# Editing an antibody Fv against ribonuclease VapC

The target was the bacterial ribonuclease VapC.

Target sequence: MDTSLLVRYLTGDPPHLAERAAQVLDGEETLGLTEVALVETAYVLESVYGVPRKEVVDALLALLQKENLKAVGGDKDLWMRALLLCRPSKRVSFGDALIWAAALASGVRRVYTLDARFPREEIQVGP

Starting Fv: VH: QVQLVQSGAEVKKPGASVKVSCKASGYNFGVYPLNWVRQATGQGLEWMGWMGANPLLKGYAQKFQGRVTMTRNTSISTAYMELSSLRSEDTAVYYCARNLDDKESDTNYGMDVWGQGTTVTVSS VL: QSVLTQPPSVSAAPGQKVTISCSGSSSNIGKYDVYWYQQLPGTAPKLLIYSNNKRPSGIPDRFSGSKSGTSATLGITGLQTGDEADYYCGTLNFGGRRYPVFGGGTKLTVL

Predicted structure:
């Protein structure tokens, strides 16, 4: 499942592709979702469509609650927690939040970054 | 027949809010984005914002950010635009307009069906 | 001030031809499709041309659209008094994000 399918489903742009996307996403078939598709979708909604940060997060949180969507190479609960870090402001990027989630999912407790805005919850951050 | 029917004219005082409704019929309301566009007397068209197919997805023109709220109730095929902290400069005709679906294009933003317009007058 | 520039007015006699220009930039017309709307006095806008040069059902072929570089043109032949209206071009503009924009409008007078 890719970024284009998700963007068309959520935006309705264009309507005929949104209808096809809804047939897949609202169907009964189990669908795989990667963190790459999730972060690309967040970027497109915010930076291309101009959707406010809070609405991007809330739409993606609702999407992740769908029972037929399964995380591939990650953890839905950690992705939802990462999205919540992004909700209050643009301080934490979607990319950094998902790197944070990946570190927690793998058991890594230290992340090396030069970005002072990287989330520090439950991990050590530094050079 | 595809149709958008808007609520009636409103007269408001400065500082109040107005909520304009737009009822859709004749198409799949839940998959078409909807725009709000206004026009002051003798002036051009001004885009205010849009709602995506998902009712949580919206994008507002920066000029209206913080004063405008767009919502929809898909079960009754009705969209709403609420504008708060009204000023005399907000006196205009307010239109809802749906996105065209051109099947030969990967993205469409043309507005093929418009509501009849709702006149909002803001006066002290 | 719109990022799309249209002449404020044009005029021509019945039966003649008129063109209405819409000038933009690489951030809008140079990148995205152009749409044209007709607004008859006291009415809502009506889609006249979509995707640069296509006509919706019910729009006669004397209305035409074209786009070249960062400019678009609406052409009207066989002018009728009922064509007297305001005409708007519209497209997307990209300025950090994309958003719809309209030209300032052109008043067509049929004399």
């Amino acid at each position: 499942m890719d970024t284009s399918l998700l963007v068309r489903y959520l935006t309705g742009d264009p309507p005929h592709l949104a209808e096809r996307a809804a047939q897949v996403l609202d169907g009964e078939e189990t669908l795989g979702l990667t963190e790459v598709a999730l972060v690309e979708t967040a970027y497109v909604l915010e930076s291309v469509y101009g959707v406010p940060r809070k609405e991007v997060v809330d739409a993606l949180l609702a999407l992740l609650q769908k029972e037929n969507l399964k995380a591939v190479g990650g953890d839905k609960d950690l992705w939802m927690r990462a999205l919540l870090l992004c909700r209050p402001s643009k301080r934490v990027s979607f990319g950094d939040a998902l790197i944070w989630a990946a570190a927690l999912a793998s058991g890594v407790r230290r992340v090396y970054t030069l970005d002072a805005r990287f989330p520090r919850e439950e991990i050590q951050v530094g050079p | 027949q595809v149709q958008l029917v808007q609520s009636g004219a409103e007269v408001k005082k400065p500082g109040a809010s107005v909520k304009v409704s737009c009822k859709a019929s004749g198409y799949n309301f839940g998959v078409y984005p909807l725009n709000w566009v206004r026009q002051a007397t003798g002036q051009g068209l001004e885009w205010m914002g849009w709602m995506g197919a998902n009712p949580l997805l919206k994008g507002y023109a920066q000029k209206f950010q913080g004063r405008v709220t767009m919502t929809r109730n898909t079960s009754i095929s009705t969209a709403y635009m609420e504008l708060s902290s009204l000023r005399s400069e907000d006196t205009a005709v307010y239109y809802c307009a749906r996105n065209l679906d051109d099947k030969e294009s990967d993205t469409n933003y043309g507005m093929d069906v418009w509501g009849q317009g709702t006149t909002v007058t803001v006066s002290s | 001030q719109s990022v799309l520039t249209q002449p404020p007015s044009v005029s021509a006699a019945p039966g003649q031809k008129v063109t209405i220009s819409c000038s933009g930039s690489s951030s809008n017309i140079g990148k995205y499709d152009v749409y044209w709307y007709q607004q008859l006095p006291g009415t809502a806008p009506k889609l006249l041309i979509y995707s640069n040069n296509k006509r919706p059902s019910g729009i006669p072929d004397r209305f035409s659209g074209s786009k070249s570089g960062t400019s678009a043109t609406l052409g009207i032949t066989g002018l009728q008094t009922g064509d007297e209206a305001d005409y708007y071009c519209g497209t997307l503009n990209f300025g950090g994000r994309r958003y719809p924009v309209f030209g300032g409008g052109t008043k067509l007078t049929v004399l």

Every structure and binding outcome described here was predicted by computer modelling, and none was measured.

## Design 1

The first edits were H:tyrosine 32 to leucine and H:glycine 59 to leucine (H: and L: mark the heavy and light chains, each numbered sequentially; unprefixed residues are the target's). H:Tyr32, in CDR-H1, had rested against Pro15, while H:Gly59, in CDR-H2, had grazed Gly50.

The calculation strongly disfavored the pair, and the starting Fv remained the template, the design on which further edits were made. No reliable complex emerged, so contacts could not explain the result.

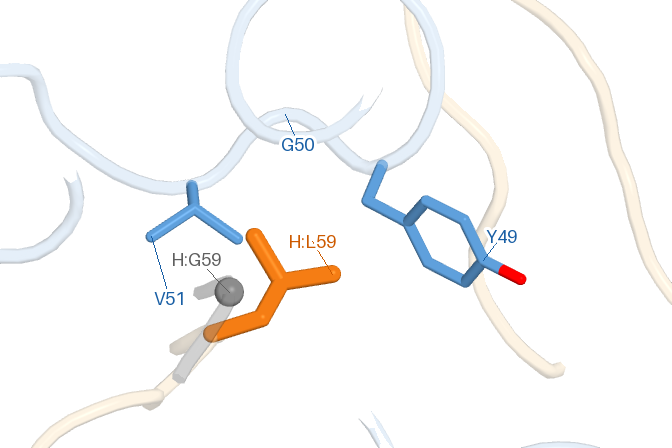
The edit H:glycine 59 to leucine, with the old residue in gray, the new side chain in orange and target residues Tyr49, Gly50 and Val51 in blue. Dashes in these pictures mark polar contacts in a single prediction; the text goes by what most predictions agree on, which may be fewer bonds.

## Design 2

This design combined H:asparagine 54 to phenylalanine in CDR-H2 with H:asparagine 99 to lysine and H:threonine 107 to proline in CDR-H3. H:Asn54 had lain against Leu10, their backbones hydrogen-bonded. H:Asn99 had lacked a steady partner, and H:Thr107 had hydrogen-bonded to Asp13.

It underperformed the template in silico and was dropped. H:Phe54 kept the backbone bond and added Tyr9, Ala59 and Ala62, while H:Lys99 met Pro15 and formed a salt bridge with Asp13. However, H:Pro107 lost the bond to Asp13, and a backbone hydrogen bond between H:Asp106 and Arg8 disappeared. These losses may have outweighed the gains in this combination.

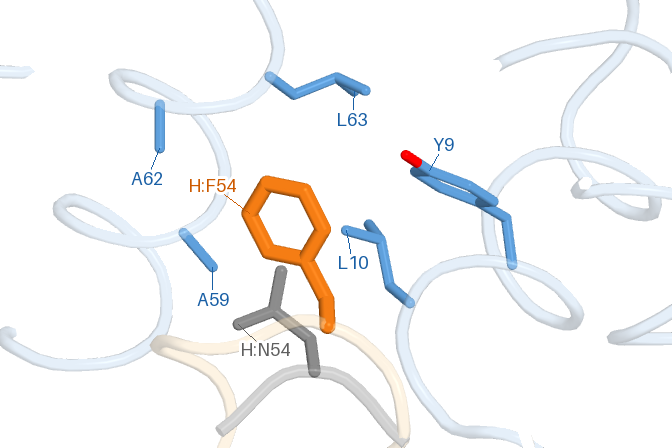
The edit H:asparagine 54 to phenylalanine, beside target residues Tyr9, Leu10, Ala59, Ala62 and Leu63.

## Design 3

The edits were H:tyrosine 32 to valine, H:leucine 57 to valine and H:threonine 107 to proline. H:Tyr32 had contacted Pro15, and H:Thr107 had bonded to Asp13. H:Leu57, in CDR-H2, had touched Leu10, Thr11, Leu45 and Val51.

Predicted affinity was higher, and this became the template. H:Val32 still met Pro15, H:Val57 retained only Leu10 and Thr11, and H:Pro107 skimmed Asp13. H:Asp106 again lost its backbone bond to Arg8, but this time gained a salt bridge with it. That charge pairing plausibly offset the losses, though no single edit could be credited.

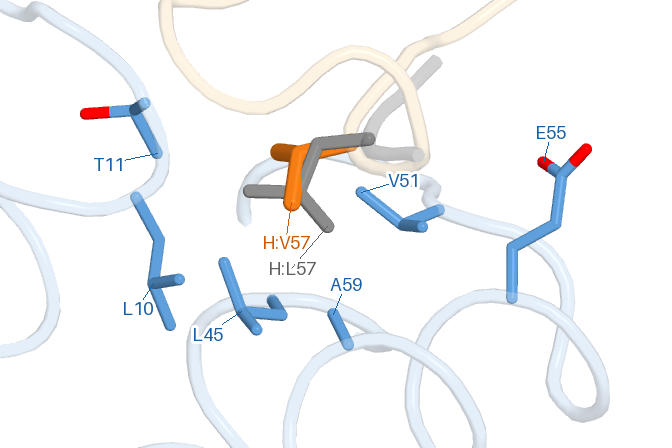
The edit H:leucine 57 to valine, with target residues including Leu10, Thr11, Leu45 and Val51.

## Design 4

Here H:asparagine 99 to lysine accompanied L:arginine 97 to serine. H:Asn99 had brushed Pro15, and L:Arg97, in CDR-L3, had lain loosely along Ser47 through Gly50.

The calculation favored the pair, and both edits entered the template. L:Ser97 kept the same faint contacts, whereas H:Lys99 settled against Asp13 and Pro15 and formed a salt bridge with Asp13. Lysine's long, positively charged side chain suited that acidic spot and seemed the likelier contributor, although the edits were not tested separately.

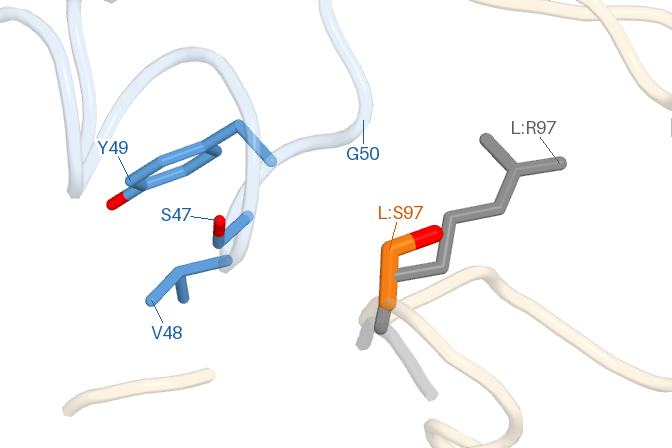
The edit L:arginine 97 to serine, alongside target residues Ser47 through Gly50.

## Design 5

This design carried H:proline 33 to alanine, H:asparagine 54 to glycine and H:lysine 103 to arginine, one in each heavy-chain CDR. The old residues had touched Gly12, Leu10 and His16, respectively, with H:Asn54 also bonding to the Leu10 backbone.

It was expected to be a much weaker binder and was discarded. Its placement was too uncertain to interpret. Removing proline and adding glycine both tend to loosen a backbone, so more flexible loops were one possible cause.

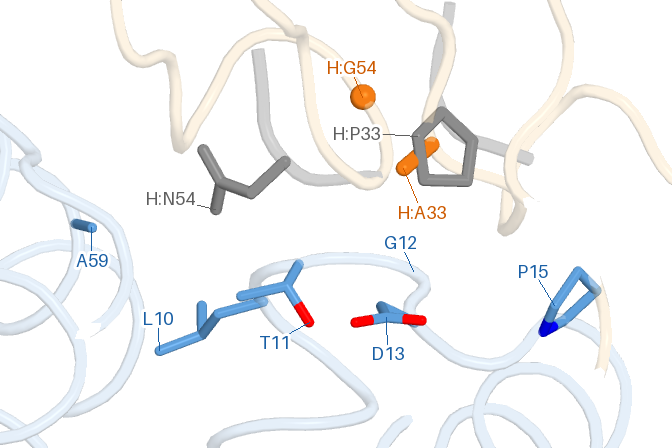
The edits H:proline 33 to alanine and H:asparagine 54 to glycine, near target residues Leu10 through Asp13.

## Design 6

The edits were H:tryptophan 50 to alanine, H:alanine 53 to serine and H:lysine 99 to tyrosine. In CDR-H2, H:Trp50 had covered Thr11 and Tyr49, and the H:Ala53 backbone had bonded to that of Thr11. H:Lys99 had paired with Asp13.

Predicted affinity was far lower, leaving the template unchanged. The modelling gave no dependable binding geometry. Losing a broad aromatic surface together with a salt bridge was a plausible, unconfirmed explanation.

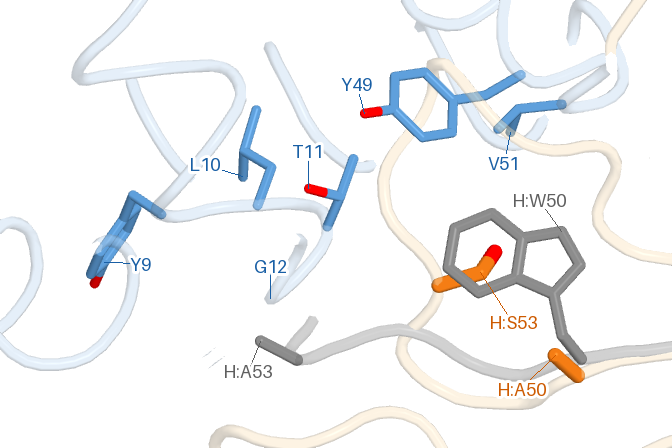
The edits H:alanine 53 to serine and H:tryptophan 50 to alanine, overlaid on the template's pose near target residues Thr11, Tyr49 and Val51.

## Design 7

Next came H:valine 31 to alanine, H:aspartate 101 to serine and H:aspartate 106 to glutamate. H:Val31, in CDR-H1, had touched Ala18 and Glu19. In CDR-H3, H:Asp101 had rested on Pro15 and hydrogen-bonded to the side chain and backbone of His16. H:Asp106 had paired with Arg8 and touched Pro14, close to the like-charged Asp13.

The design underperformed heavily in silico and was set aside. Without a trustworthy complex the cause remained open, though changing side-chain lengths may have upset closely spaced polar contacts.

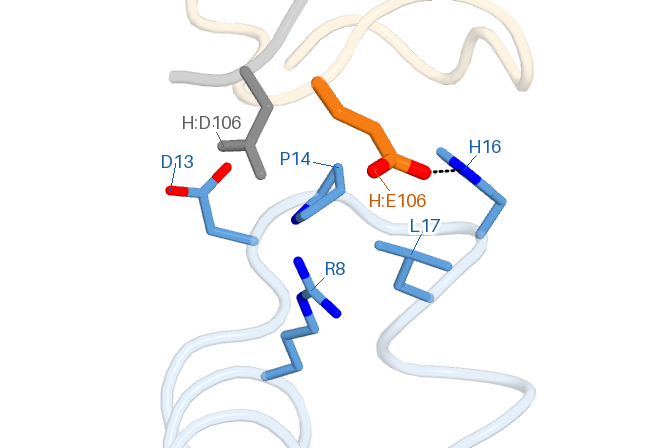
The edit H:aspartate 106 to glutamate, with target residues including Arg8, Asp13 and Pro14.

## Design 8

This design paired H:leucine 100 to valine with L:arginine 98 to glutamine. H:Leu100 had scarcely reached Pro15. L:Arg98, in CDR-L3, had made a salt bridge with Asp13, a hydrogen bond to Tyr49 and a backbone bond with Val48.

The calculation disfavored it, and neither edit was kept. H:Val100 remained marginal. L:Gln98 held on to Val48 but lost Asp13 and Tyr49, suggesting that arginine's charge and reach mattered.

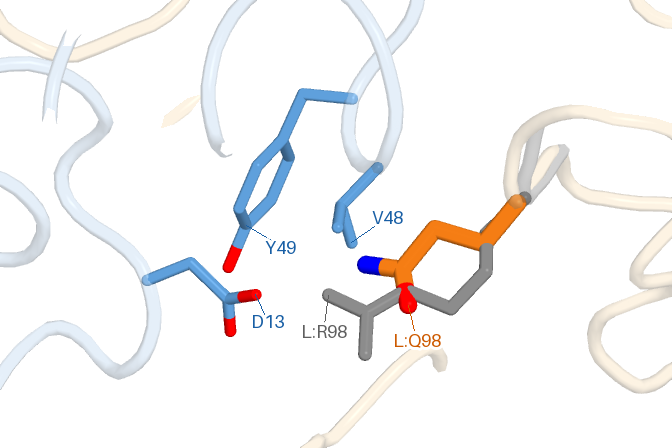
The edit L:arginine 98 to glutamine, beside target residues Asp13, Val48 and Tyr49.

## Design 9

The edits were H:glycine 52 to threonine and H:aspartate 101 to serine. H:Gly52, in CDR-H2, had lightly touched Leu10 and Thr11, while H:Asp101 had engaged Pro15 and His16.

A much weaker binder was predicted, so the template stood. H:Ser101 kept Pro15 but lost His16. H:Thr52 pressed against Thr11, and its neighbors gained contacts with Tyr9 and Val51, but H:Ala53 and H:Asn54 lost their backbone bonds to Thr11 and Leu10. The branched side chain probably displaced the loop, though either edit could have carried the cost.

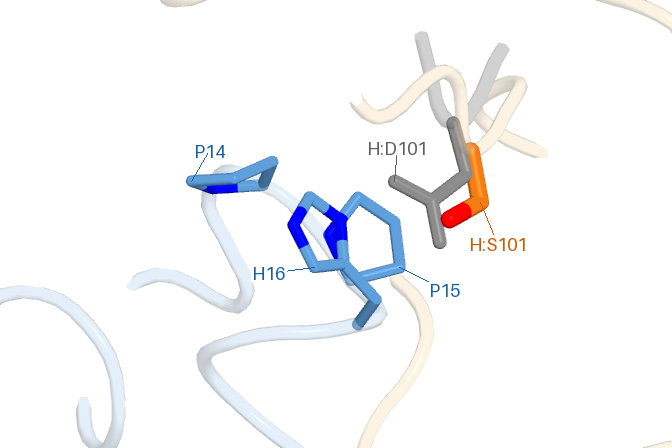
The edit H:aspartate 101 to serine, next to target residues Pro14, Pro15 and His16.

## Design 10

Here H:glycine 52 to threonine came with L:arginine 98 to threonine. The glycine had bordered Leu10 and Thr11, and the arginine had engaged Asp13, Val48 and Tyr49.

This pair was strongly disfavored by the calculation and was not retained. L:Thr98 kept only the backbone bond with Val48. H:Thr52 again met Thr11, and the same CDR-H2 backbone bonds vanished despite new contacts nearby. The repetition suggested that glycine's small size let the backbones approach each other.

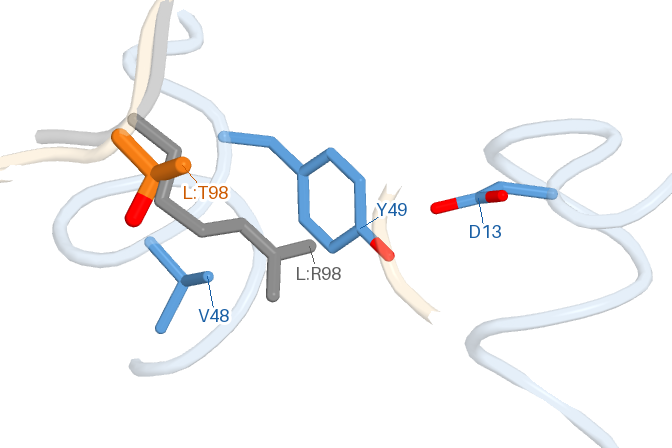
The edit L:arginine 98 to threonine, with target residues Asp13, Val48 and Tyr49.

## Design 11

This design introduced H:asparagine 54 to methionine, H:aspartate 106 to tryptophan and L:serine 97 to glutamine. H:Asn54 had contacted Leu10, H:Asp106 had met Arg8 and Pro14, and L:Ser97 had skirted Ser47 through Gly50.

Predicted affinity fell far below the template's, and the edits were dropped. H:Met54 added Tyr9. H:Trp106 lay against Pro14, His16 and Leu17 but gave up the Arg8 salt bridge. L:Gln97 grazed only Gly50, and neighboring L:Arg98 lost its bonds to Asp13, Val48 and Tyr49. Extra nonpolar contact apparently could not replace this polar network.

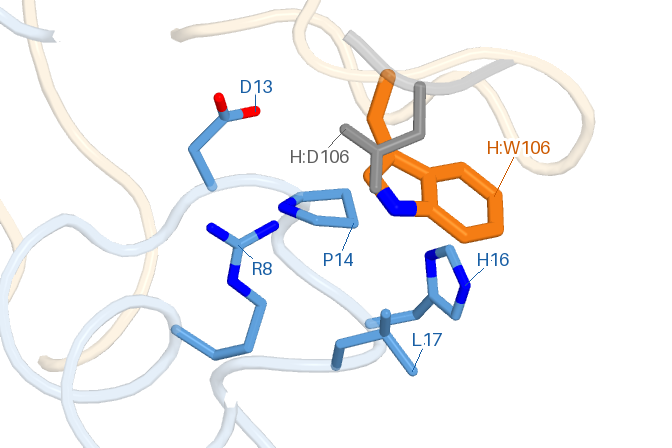
The edit H:aspartate 106 to tryptophan, among target residues Arg8, Asp13, Pro14, His16 and Leu17.

## Design 12

The edits were H:glycine 30 to serine, H:asparagine 54 to phenylalanine and H:leucine 56 to phenylalanine. H:Gly30, in CDR-H1, had made no lasting contact. H:Asn54 had met Leu10, and nearby H:Leu56 had touched Asp58 and Ala59.

The design outperformed the template in silico and replaced it. H:Ser30 found no steady partner, and H:Val31 lost Ala18. H:Phe54 preserved the Leu10 backbone bond while spreading over Tyr9, Leu10, Ala59, Ala62 and Leu63, and H:Phe56 covered Glu55, Asp58, Ala59 and Ala62. The small helical alanines probably left room for the rings to bury nonpolar surface. Every edit from design 2 was now in the template, a reminder that a combination's outcome need not apply to each member.

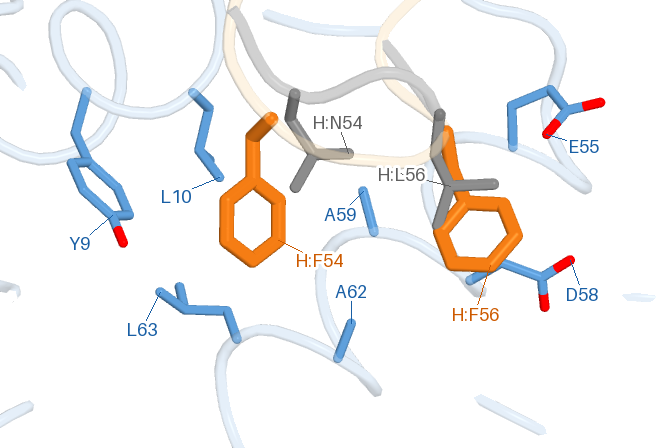
The edits H:asparagine 54 to phenylalanine and H:leucine 56 to phenylalanine, with target residues including Tyr9, Leu10, Ala59 and Ala62.

## Design 13

This design combined H:lysine 103 to leucine, L:phenylalanine 94 to tyrosine and L:arginine 98 to tyrosine. H:Lys103 had leaned on His16, and L:Phe94 had brushed Ser47. In this template, L:Arg98 had bonded to Val48 and Tyr49 without the Asp13 salt bridge.

It was expected to bind more weakly and was not adopted. H:Leu103 retained His16, while L:Tyr94 had no consistent contact. L:Tyr98 still touched Val48 but lost the arginine's hydrogen bonds, which likely cost more than H:Trp50 gained by bonding to the Tyr49 backbone.

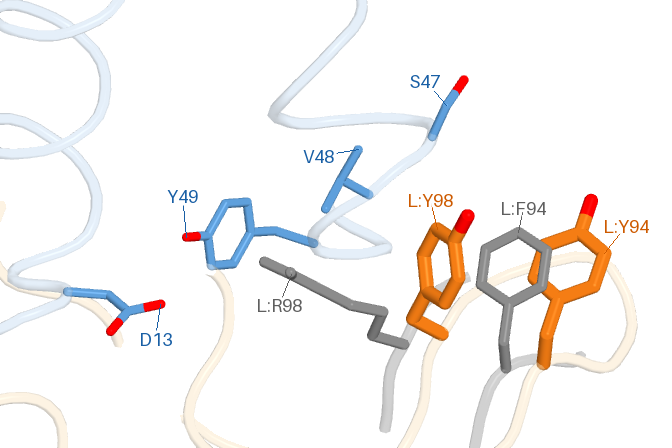
The edits L:arginine 98 to tyrosine and L:phenylalanine 94 to tyrosine, near target residues Asp13, Ser47, Val48 and Tyr49.

## Design 14

The edits were H:proline 33 to leucine and H:alanine 53 to leucine. H:Pro33 had sat against Gly12, and H:Ala53 had made backbone bonds with Leu10 and Thr11.

The calculation disfavored this design by a wide margin, and the template stayed. No convincing arrangement was found, so crowding by the larger leucines remained only a guess.

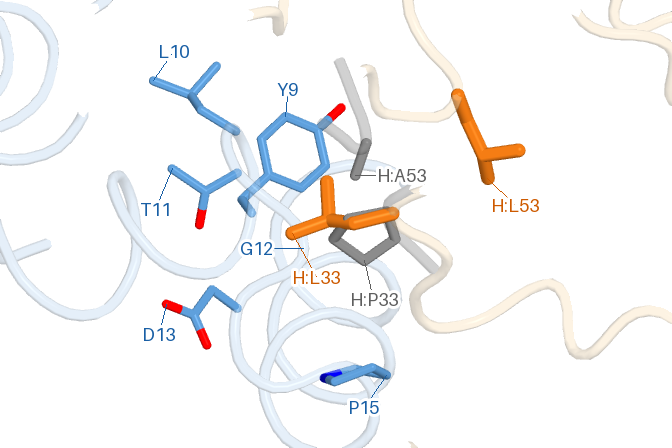
The edits H:alanine 53 to leucine and H:proline 33 to leucine, overlaid on the template's pose beside target residues Tyr9 through Asp13 and Pro15.

## What this target wants from a binder

Design 12 was the best overall, with a confidently modelled interface and far higher predicted affinity than the start. It carried H:Ser30, H:Val32, H:Phe54, H:Phe56, H:Val57, H:Lys99, H:Pro107 and L:Ser97.

Final Fv: VH: QVQLVQSGAEVKKPGASVKVSCKASGYNFSVVPLNWVRQATGQGLEWMGWMGAFPFVKGYAQKFQGRVTMTRNTSISTAYMELSSLRSEDTAVYYCARKLDDKESDPNYGMDVWGQGTTVTVSS VL: QSVLTQPPSVSAAPGQKVTISCSGSSSNIGKYDVYWYQQLPGTAPKLLIYSNNKRPSGIPDRFSGSKSGTSATLGITGLQTGDEADYYCGTLNFGGSRYPVFGGGTKLTVL

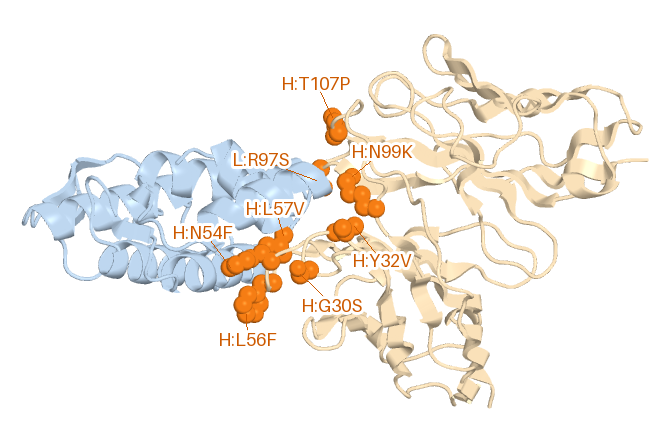
The whole final complex, with the target pale blue, the binder pale orange and side chains that differ from the start as orange spheres.

The predictions favored a CDR-H2 with small residues at H:Gly52 and H:Ala53, where its backbone paired with Leu10 and Thr11. Aromatic side chains flanked them: H:Trp50 against Thr11 and Tyr49, and H:Phe54 and H:Phe56 over the helix around Ala59. In CDR-H1, compact H:Val32 and H:Pro33 met Pro15 and Gly12.

Elsewhere, the calculations favored matched polar partners: positive H:Lys99 for Asp13, acidic H:Asp101 and H:Asp106 for His16 and Arg8, and the long, hydrogen-bonding L:Arg98 for Val48 and Tyr49.

They disfavored designs that enlarged H:Gly52, H:Ala53 or H:Gly59, replaced H:Pro33 or H:Trp50, or removed those polar partners, even when new packing appeared. Because edits always came in groups, these preferences were inferred, with the firmest support where the same contacts were lost repeatedly, as on replacing H:Gly52 or L:Arg98.